# A nanobody against the Devosia head-tail adaptor protein

The binder, a nanobody, covered a patch of strands and loops on the head-tail adaptor protein from Devosia. That surface combined valines, alanines and glycines with threonines, a tryptophan and acidic side chains.

Target sequence: MRAGLLSHTITLQHGTETVSAAGTVTTAWTDFATIRAELVTHSIADAAMAYGEAVKASLVFRIRHFHGLTTDNRLVYRGQAFGITNLVELGRRAMELHCEVLK

Starting nanobody: QVQLQESGGGLVQPGGSLRLSCAASGFTFSNHAMYWVRQAPEKGLEWVSVISPDGDKAYYADSVKGRFTVSRDNAKNTLYLQMNSLKPEDAAQYYCAKLSYFSTRANDYVRGQGTQVTVSS

Co-folded model of the target and the binder:
Amino acid sequence: MRAGLLSHTITLQHGTETVSAAGTVTTAWTDFATIRAELVTHSIADAAMAYGEAVKASLVFRIRHFHGLTTDNRLVYRGQAFGITNLVELGRRAMELHCEVLK
Amino acid sequence: QVQLQESGGGLVQPGGSLRLSCAASGFTFSNHAMYWVRQAPEKGLEWVSVISPDGDKAYYADSVKGRFTVSRDNAKNTLYLQMNSLKPEDAAQYYCAKLSYFSTRANDYVRGQGTQVTVSS
Repeated sequence: MRAGLLSHTITLQHGTETVSAAGTVTTAWTDFATIRAELVTHSIADAAMAYGEAVKASLVFRIRHFHGLTTDNRLVYRGQAFGITNLVELGRRAMELHCEVLK
Repeated sequence: QVQLQESGGGLVQPGGSLRLSCAASGFTFSNHAMYWVRQAPEKGLEWVSVISPDGDKAYYADSVKGRFTVSRDNAKNTLYLQMNSLKPEDAAQYYCAKLSYFSTRANDYVRGQGTQVTVSS
């Protein structure tokens, strides 16, 4: 991982779920890290777009390896929350977070 | 990777009982509220029950109150649904589910493949 490519900032969050009156589940999101990331600008497979499938708002971030991340975490980038759909290890030192925008 | 595996479905007579199980892996089970939902032919997905992460609060759809009991064993990563006094209208594919944090739709579910409950004489 080249440090000069880590020009973006993301905030990692974990959720705590509670069940309230009438059975409503709410999730409280708590920040636990703010880290530098490389934005891999082209998101998802060009083949899906070439076949006319709906474009999803997807980003891939490359970060230094961060222990304990799962798809139960989410992240915030430029004020927008993203779910983590996949984590890809890049050897021992780095990983990619495949993300989709949350509404 | 989140995995949810339902089991315990089958054929039962009206008035009978079944106990469904859901084995969970790939996430911290005790941090999540868990749902039972069901889908009958020609119907959409119907919420059945929800249980809090620690198991101390449980809520039910009106159609099943008093007949169904949801429970969980966090040491075994397992969710349960005890179904008593079953009616023909309870026949459905039953799914356990948790909220998805990576969907483009807020409050969407991750669910298993389901287990079939059939109620007939």

All structures and changes in binding described here were computed, and none was measured. Numbering runs sequentially along each chain, without an antibody scheme. Each design was made from, and compared with, the best one so far, called the parent. Substitutions were always in the binder.

## The valine patch and the Thr85 edge

The first design combined V50Q and Y59S in CDR2, where Val50 and Tyr59 both rested against target Val19 and Gly23. The predicted effect was negative. No reliable pose emerged, perhaps because polar side chains covered this nonpolar patch poorly, though neither substitution could be blamed alone.

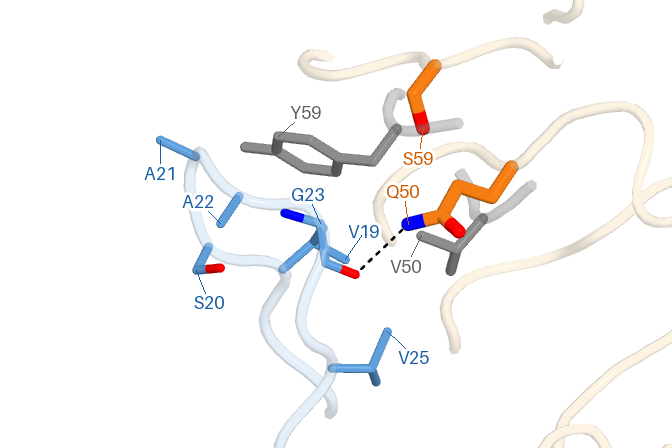
V50Q and Y59S beside target Val19, Gly23 and Val25, with old side chains gray, new ones orange and target residues blue. Throughout, dashed lines are the polar contacts of just the one model drawn; the description keeps to bonds found in a majority of the models.

F102Y added a hydroxyl to a CDR3 ring that lay against target Gly83 and Thr85. Predicted binding stayed about level, and the parent was retained. Tyr102 kept both contacts while binder Tyr59 reached target Ser20 and Ala21, so the hydroxyl seemed tolerated but of little use.

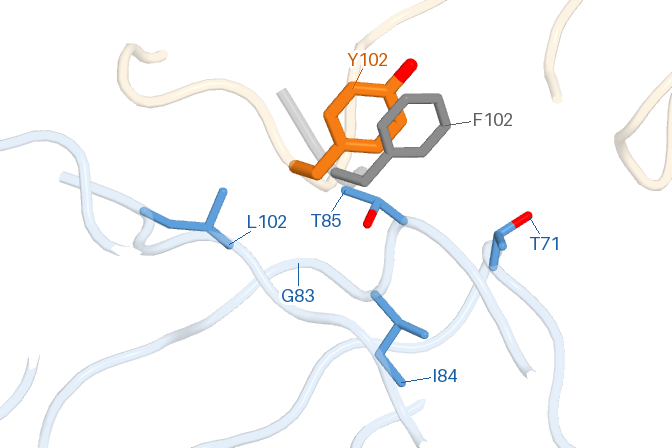
F102Y near target Gly83, Ile84 and Thr85.

H32Y was paired with Y59Q. In CDR1, His32 had hydrogen-bonded to target Glu17 and Asp72, while binder Tyr59 covered target Val19 and Gly23. The modelled interface deteriorated sharply, leaving no dependable pose. A longer tyrosine may have fitted badly between the acids, glutamine may have lacked the ring's packing surface, or both.

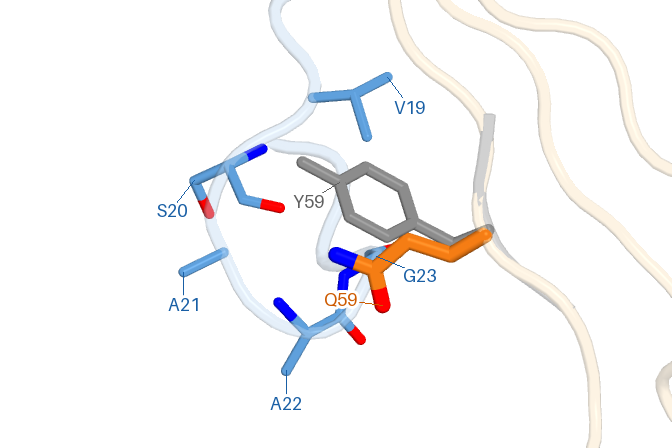
Y59Q overlaid on the parent's pose, with target Val19 through Gly23.

A33F enlarged a CDR1 alanine that touched target Val25 and hydrogen-bonded through its backbone to target Glu17. The design came out roughly even in the prediction and was set aside. Phe33 preserved those contacts and spread over target Glu17, Thr18 and Val19, and binder Thr104 engaged target Leu102 and Lys103. However, binder Val50 and Ser52 lost their packing, which suggested that one set of contacts had been traded for another.

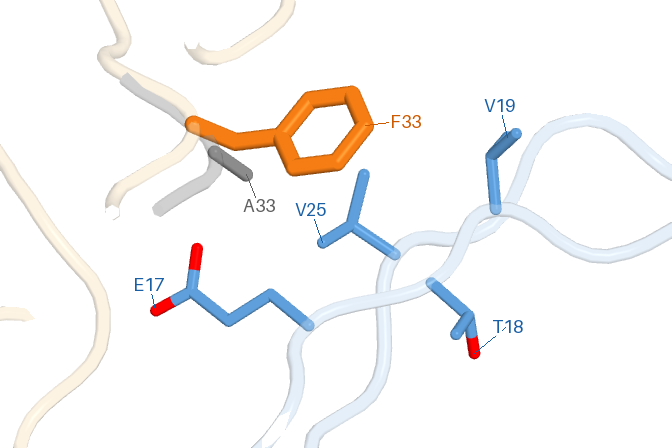
A33F among target Glu17, Thr18, Val19 and Val25.

Y59D and S103Y changed the tyrosine over target Val19 and Gly23 and a CDR3 serine with no lasting target contact. Together they were predicted to diminish binding greatly. The complex could not be modelled with confidence. A carboxylate on a nonpolar patch was a plausible cause, although the added bulk at position 103 could also have mattered.

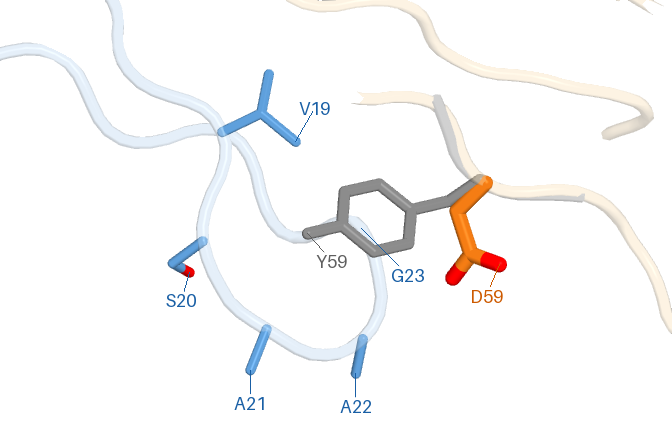
Y59D superimposed on the parent's pose, beside target Val19 through Gly23.

F102S removed the ring that sat against target Gly83 and Thr85. The modelled interface improved greatly, and this design became the parent. Ser102 touched only Thr85, while binder Tyr101 gained a hydrogen bond to target Thr27 and binder Tyr59 met target Ser20 and Ala21. Those Tyr59 contacts had also appeared with F102Y, without benefit. More likely, shedding the ring let CDR3 settle and placed its neighbouring tyrosine better.

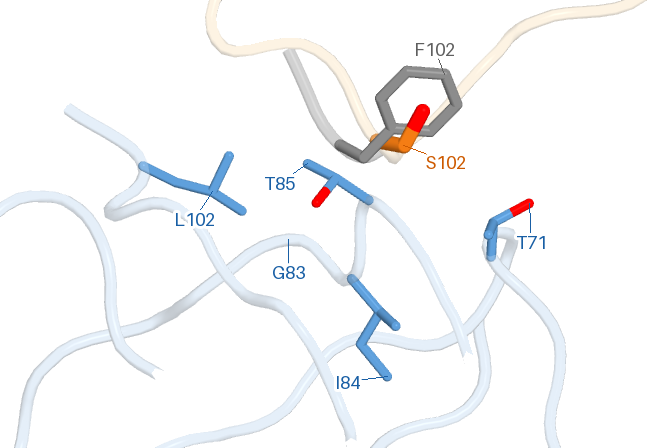
F102S near target Gly83, Ile84 and Thr85.

## The rim and the acidic centre

T104R put a long, positive side chain where CDR3 only grazed target Glu100, Val101 and Leu102. The predicted effect was neutral, so the parent stood. Arg104 merely brushed Leu102 and formed no salt bridge with Glu100; having an opposite charge nearby was evidently not enough.

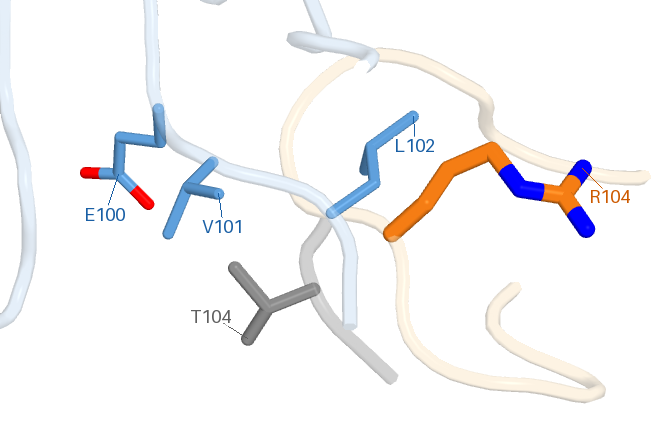
T104R alongside target Glu100, Val101 and Leu102.

D56N came with Y101H. Asp56 in CDR2 had no steady partner, whereas Tyr101 in CDR3 lay against target Glu17, Thr27, Trp29 and Asp72, hydrogen-bonding to the first two. This design came out behind in the prediction. Asn56 remained unengaged, and His101 lost Thr27 while keeping the other partners. The shorter ring was the likelier cause, although it was not tested alone.

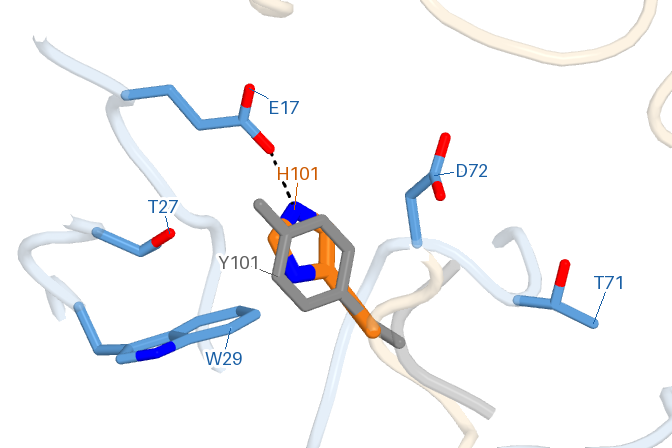
Y101H among target Glu17, Thr27, Trp29 and Asp72.

N31H altered a CDR1 residue in faint contact with target His14 and Glu17. Predicted binding hardly moved, and the substitution was not kept. His31 only skimmed Glu17, as might be expected of a peripheral position.

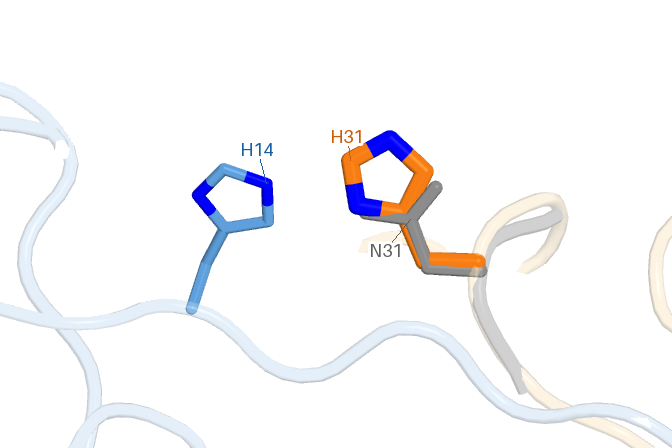
N31H next to target His14.

S52K lengthened a small CDR2 residue that leaned on target Val19. The modelled interface deteriorated. Lys52 still met Val19, and binder Thr104 gained contact with target Glu100, so the contacts did not explain the loss. Holding a charge beside a valine may have been costly.

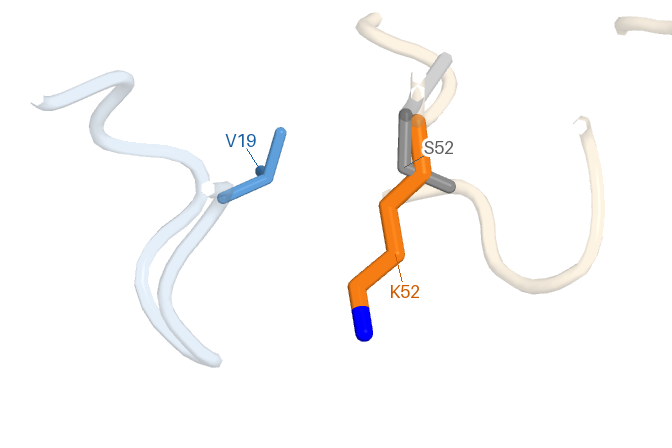
S52K beside target Val19.

I51W replaced a CDR2 isoleucine that scarcely reached target Val19. The predicted effect was strongly negative, and the binder had no trustworthy placement. This position usually points into a nanobody's own core, so tryptophan may have distorted the support for CDR2.

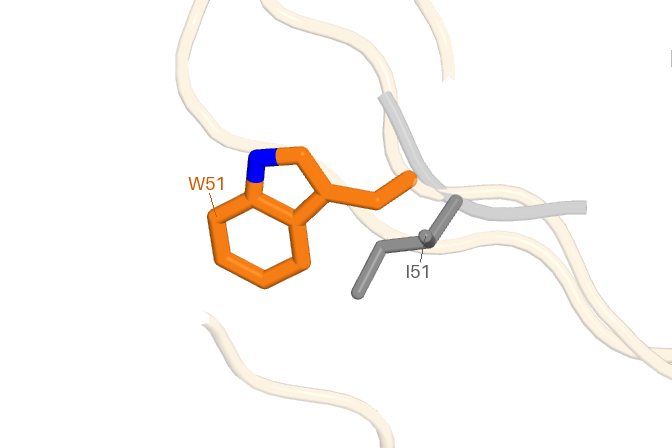
I51W, with no target residue close enough to be drawn.

Y101R exchanged the tyrosine that spanned target Glu17, Thr27, Trp29 and Asp72. It was predicted to diminish binding. Arg101 made a salt bridge with Glu17 and a hydrogen bond to the backbone of target Gly15, but it lost Thr27, and binder His32 lost its hold on Glu17. The new charge pair apparently did not repay the disruption. Both replacements for Tyr101 had given up Thr27.

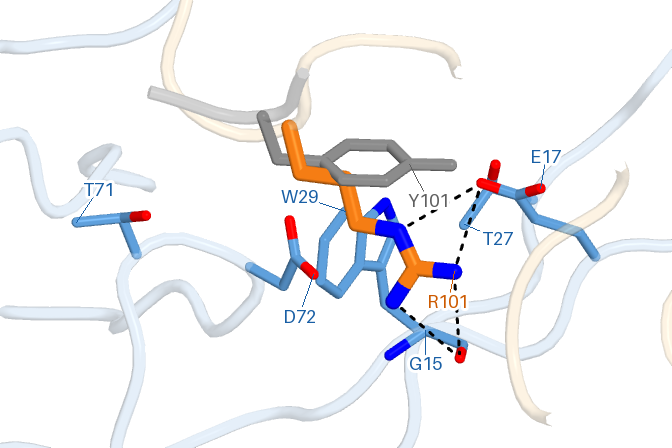
Y101R with target Gly15, Glu17, Thr27, Trp29 and Asp72.

## Around target Val25 and Val19

Y35F and I51L were conservative changes to a CDR1 tyrosine on target Val25 and the isoleucine at the fringe of target Val19. The modelled interface was essentially unchanged, and the parent stayed. Both new residues reproduced the old contacts, suggesting that the hydroxyl at position 35 was dispensable and that position 51 accepted a similarly sized aliphatic residue.

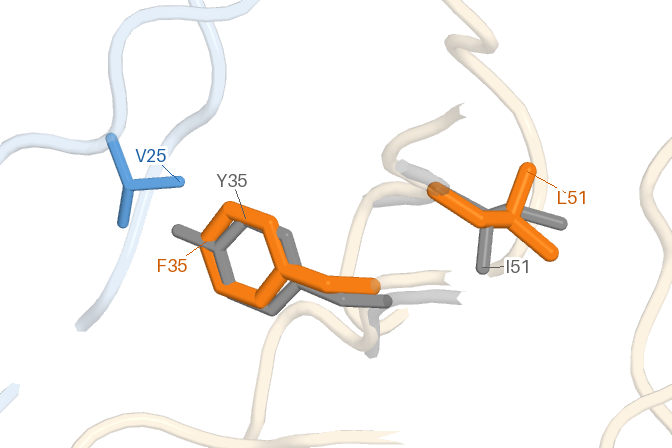
Y35F and I51L, with target Val25.

Y35D and S52I changed the binder's ring on target Val25 and its serine against target Val19. The pair came out far behind in the prediction and gave no convincing pose. Replacing a ring with a charge beside valine seemed unfavourable, but the branched isoleucine might also have crowded the site.

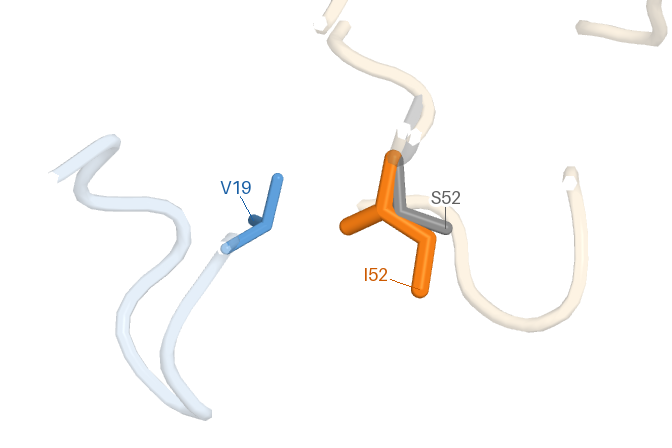
S52I laid over the parent's pose, beside target Val19.

L99P and T104G both fell in CDR3, where Leu99 contacted target Val25 and Thr104 lightly touched target Glu100, Val101 and Leu102. They were predicted to boost binding, and both were carried forward. Pro99 met target Glu17 as well as Val25, while Gly104 stayed marginal. Binder framework residue Trp47 picked up target Gly23 as binder Tyr59 released it. Proline may have stiffened the loop in a useful shape, or glycine may have eased a turn; their contributions were not separated.

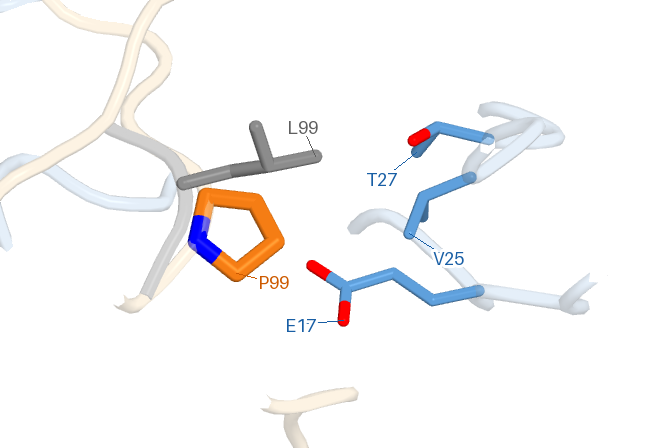
L99P near target Glu17, Val25 and Thr27.

A33R replaced the alanine that sat on target Val25 with its backbone bonded to target Glu17. The modelled interface deteriorated severely, and no credible pose remained. Since phenylalanine had been tolerated here in an earlier parent, size alone was an unlikely explanation. Burying a charge beside the target's valines seemed more plausible.

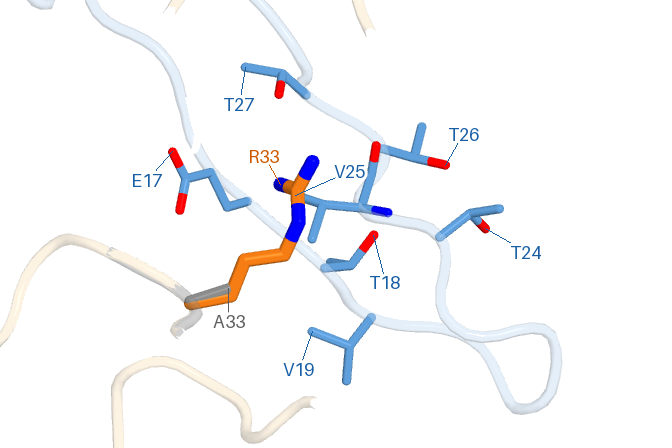
A33R placed on the parent's pose, among target Glu17, Val19, Val25 and Thr27.

## The interface as a whole

The best design carried F102S, L99P and T104G. It came out far ahead of the start in the prediction, and its interface was modelled with moderate confidence.

Final sequence: QVQLQESGGGLVQPGGSLRLSCAASGFTFSNHAMYWVRQAPEKGLEWVSVISPDGDKAYYADSVKGRFTVSRDNAKNTLYLQMNSLKPEDAAQYYCAKPSYSSGRANDYVRGQGTQVTVSS

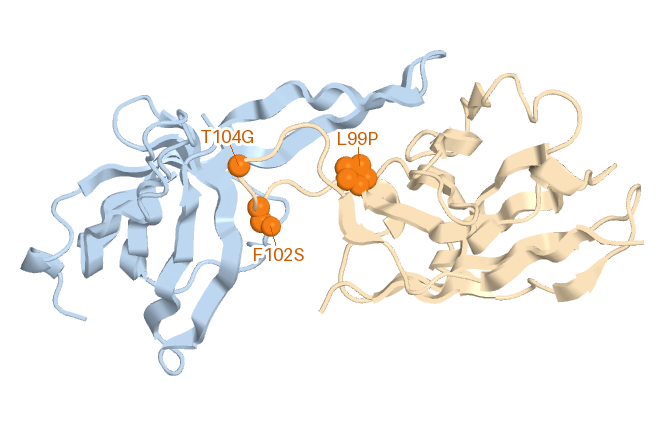
The whole final complex, with the target pale blue, the binder pale orange and side chains that differ from the start as orange spheres.

The predictions favoured a binder that met the target's acidic centre with well-placed polar groups. Binder His32 hydrogen-bonded to target Glu17 and Asp72, the backbone of binder Ala33 bonded to Glu17, and binder Lys98 formed a salt bridge with Asp72. At binder position 101, tyrosine was preferred, reaching target Glu17 and Thr27 while lying against target Trp29.

Over the target's Val19 to Val25 stretch, the predictions favoured uncharged packing, supplied by binder Ala33, an aromatic ring at 35, Trp47, Val50, a small Ser52, Tyr59 and Pro99. In CDR3 they preferred serine to an aromatic ring at 102, and Pro99 together with Gly104. They argued against charges at 33 or 52 and against great bulk at 51. Designs that lost the ring at 35 or 59 were also disfavoured, though always alongside another substitution, and larger side chains at rim positions 31 and 104 brought no predicted gain.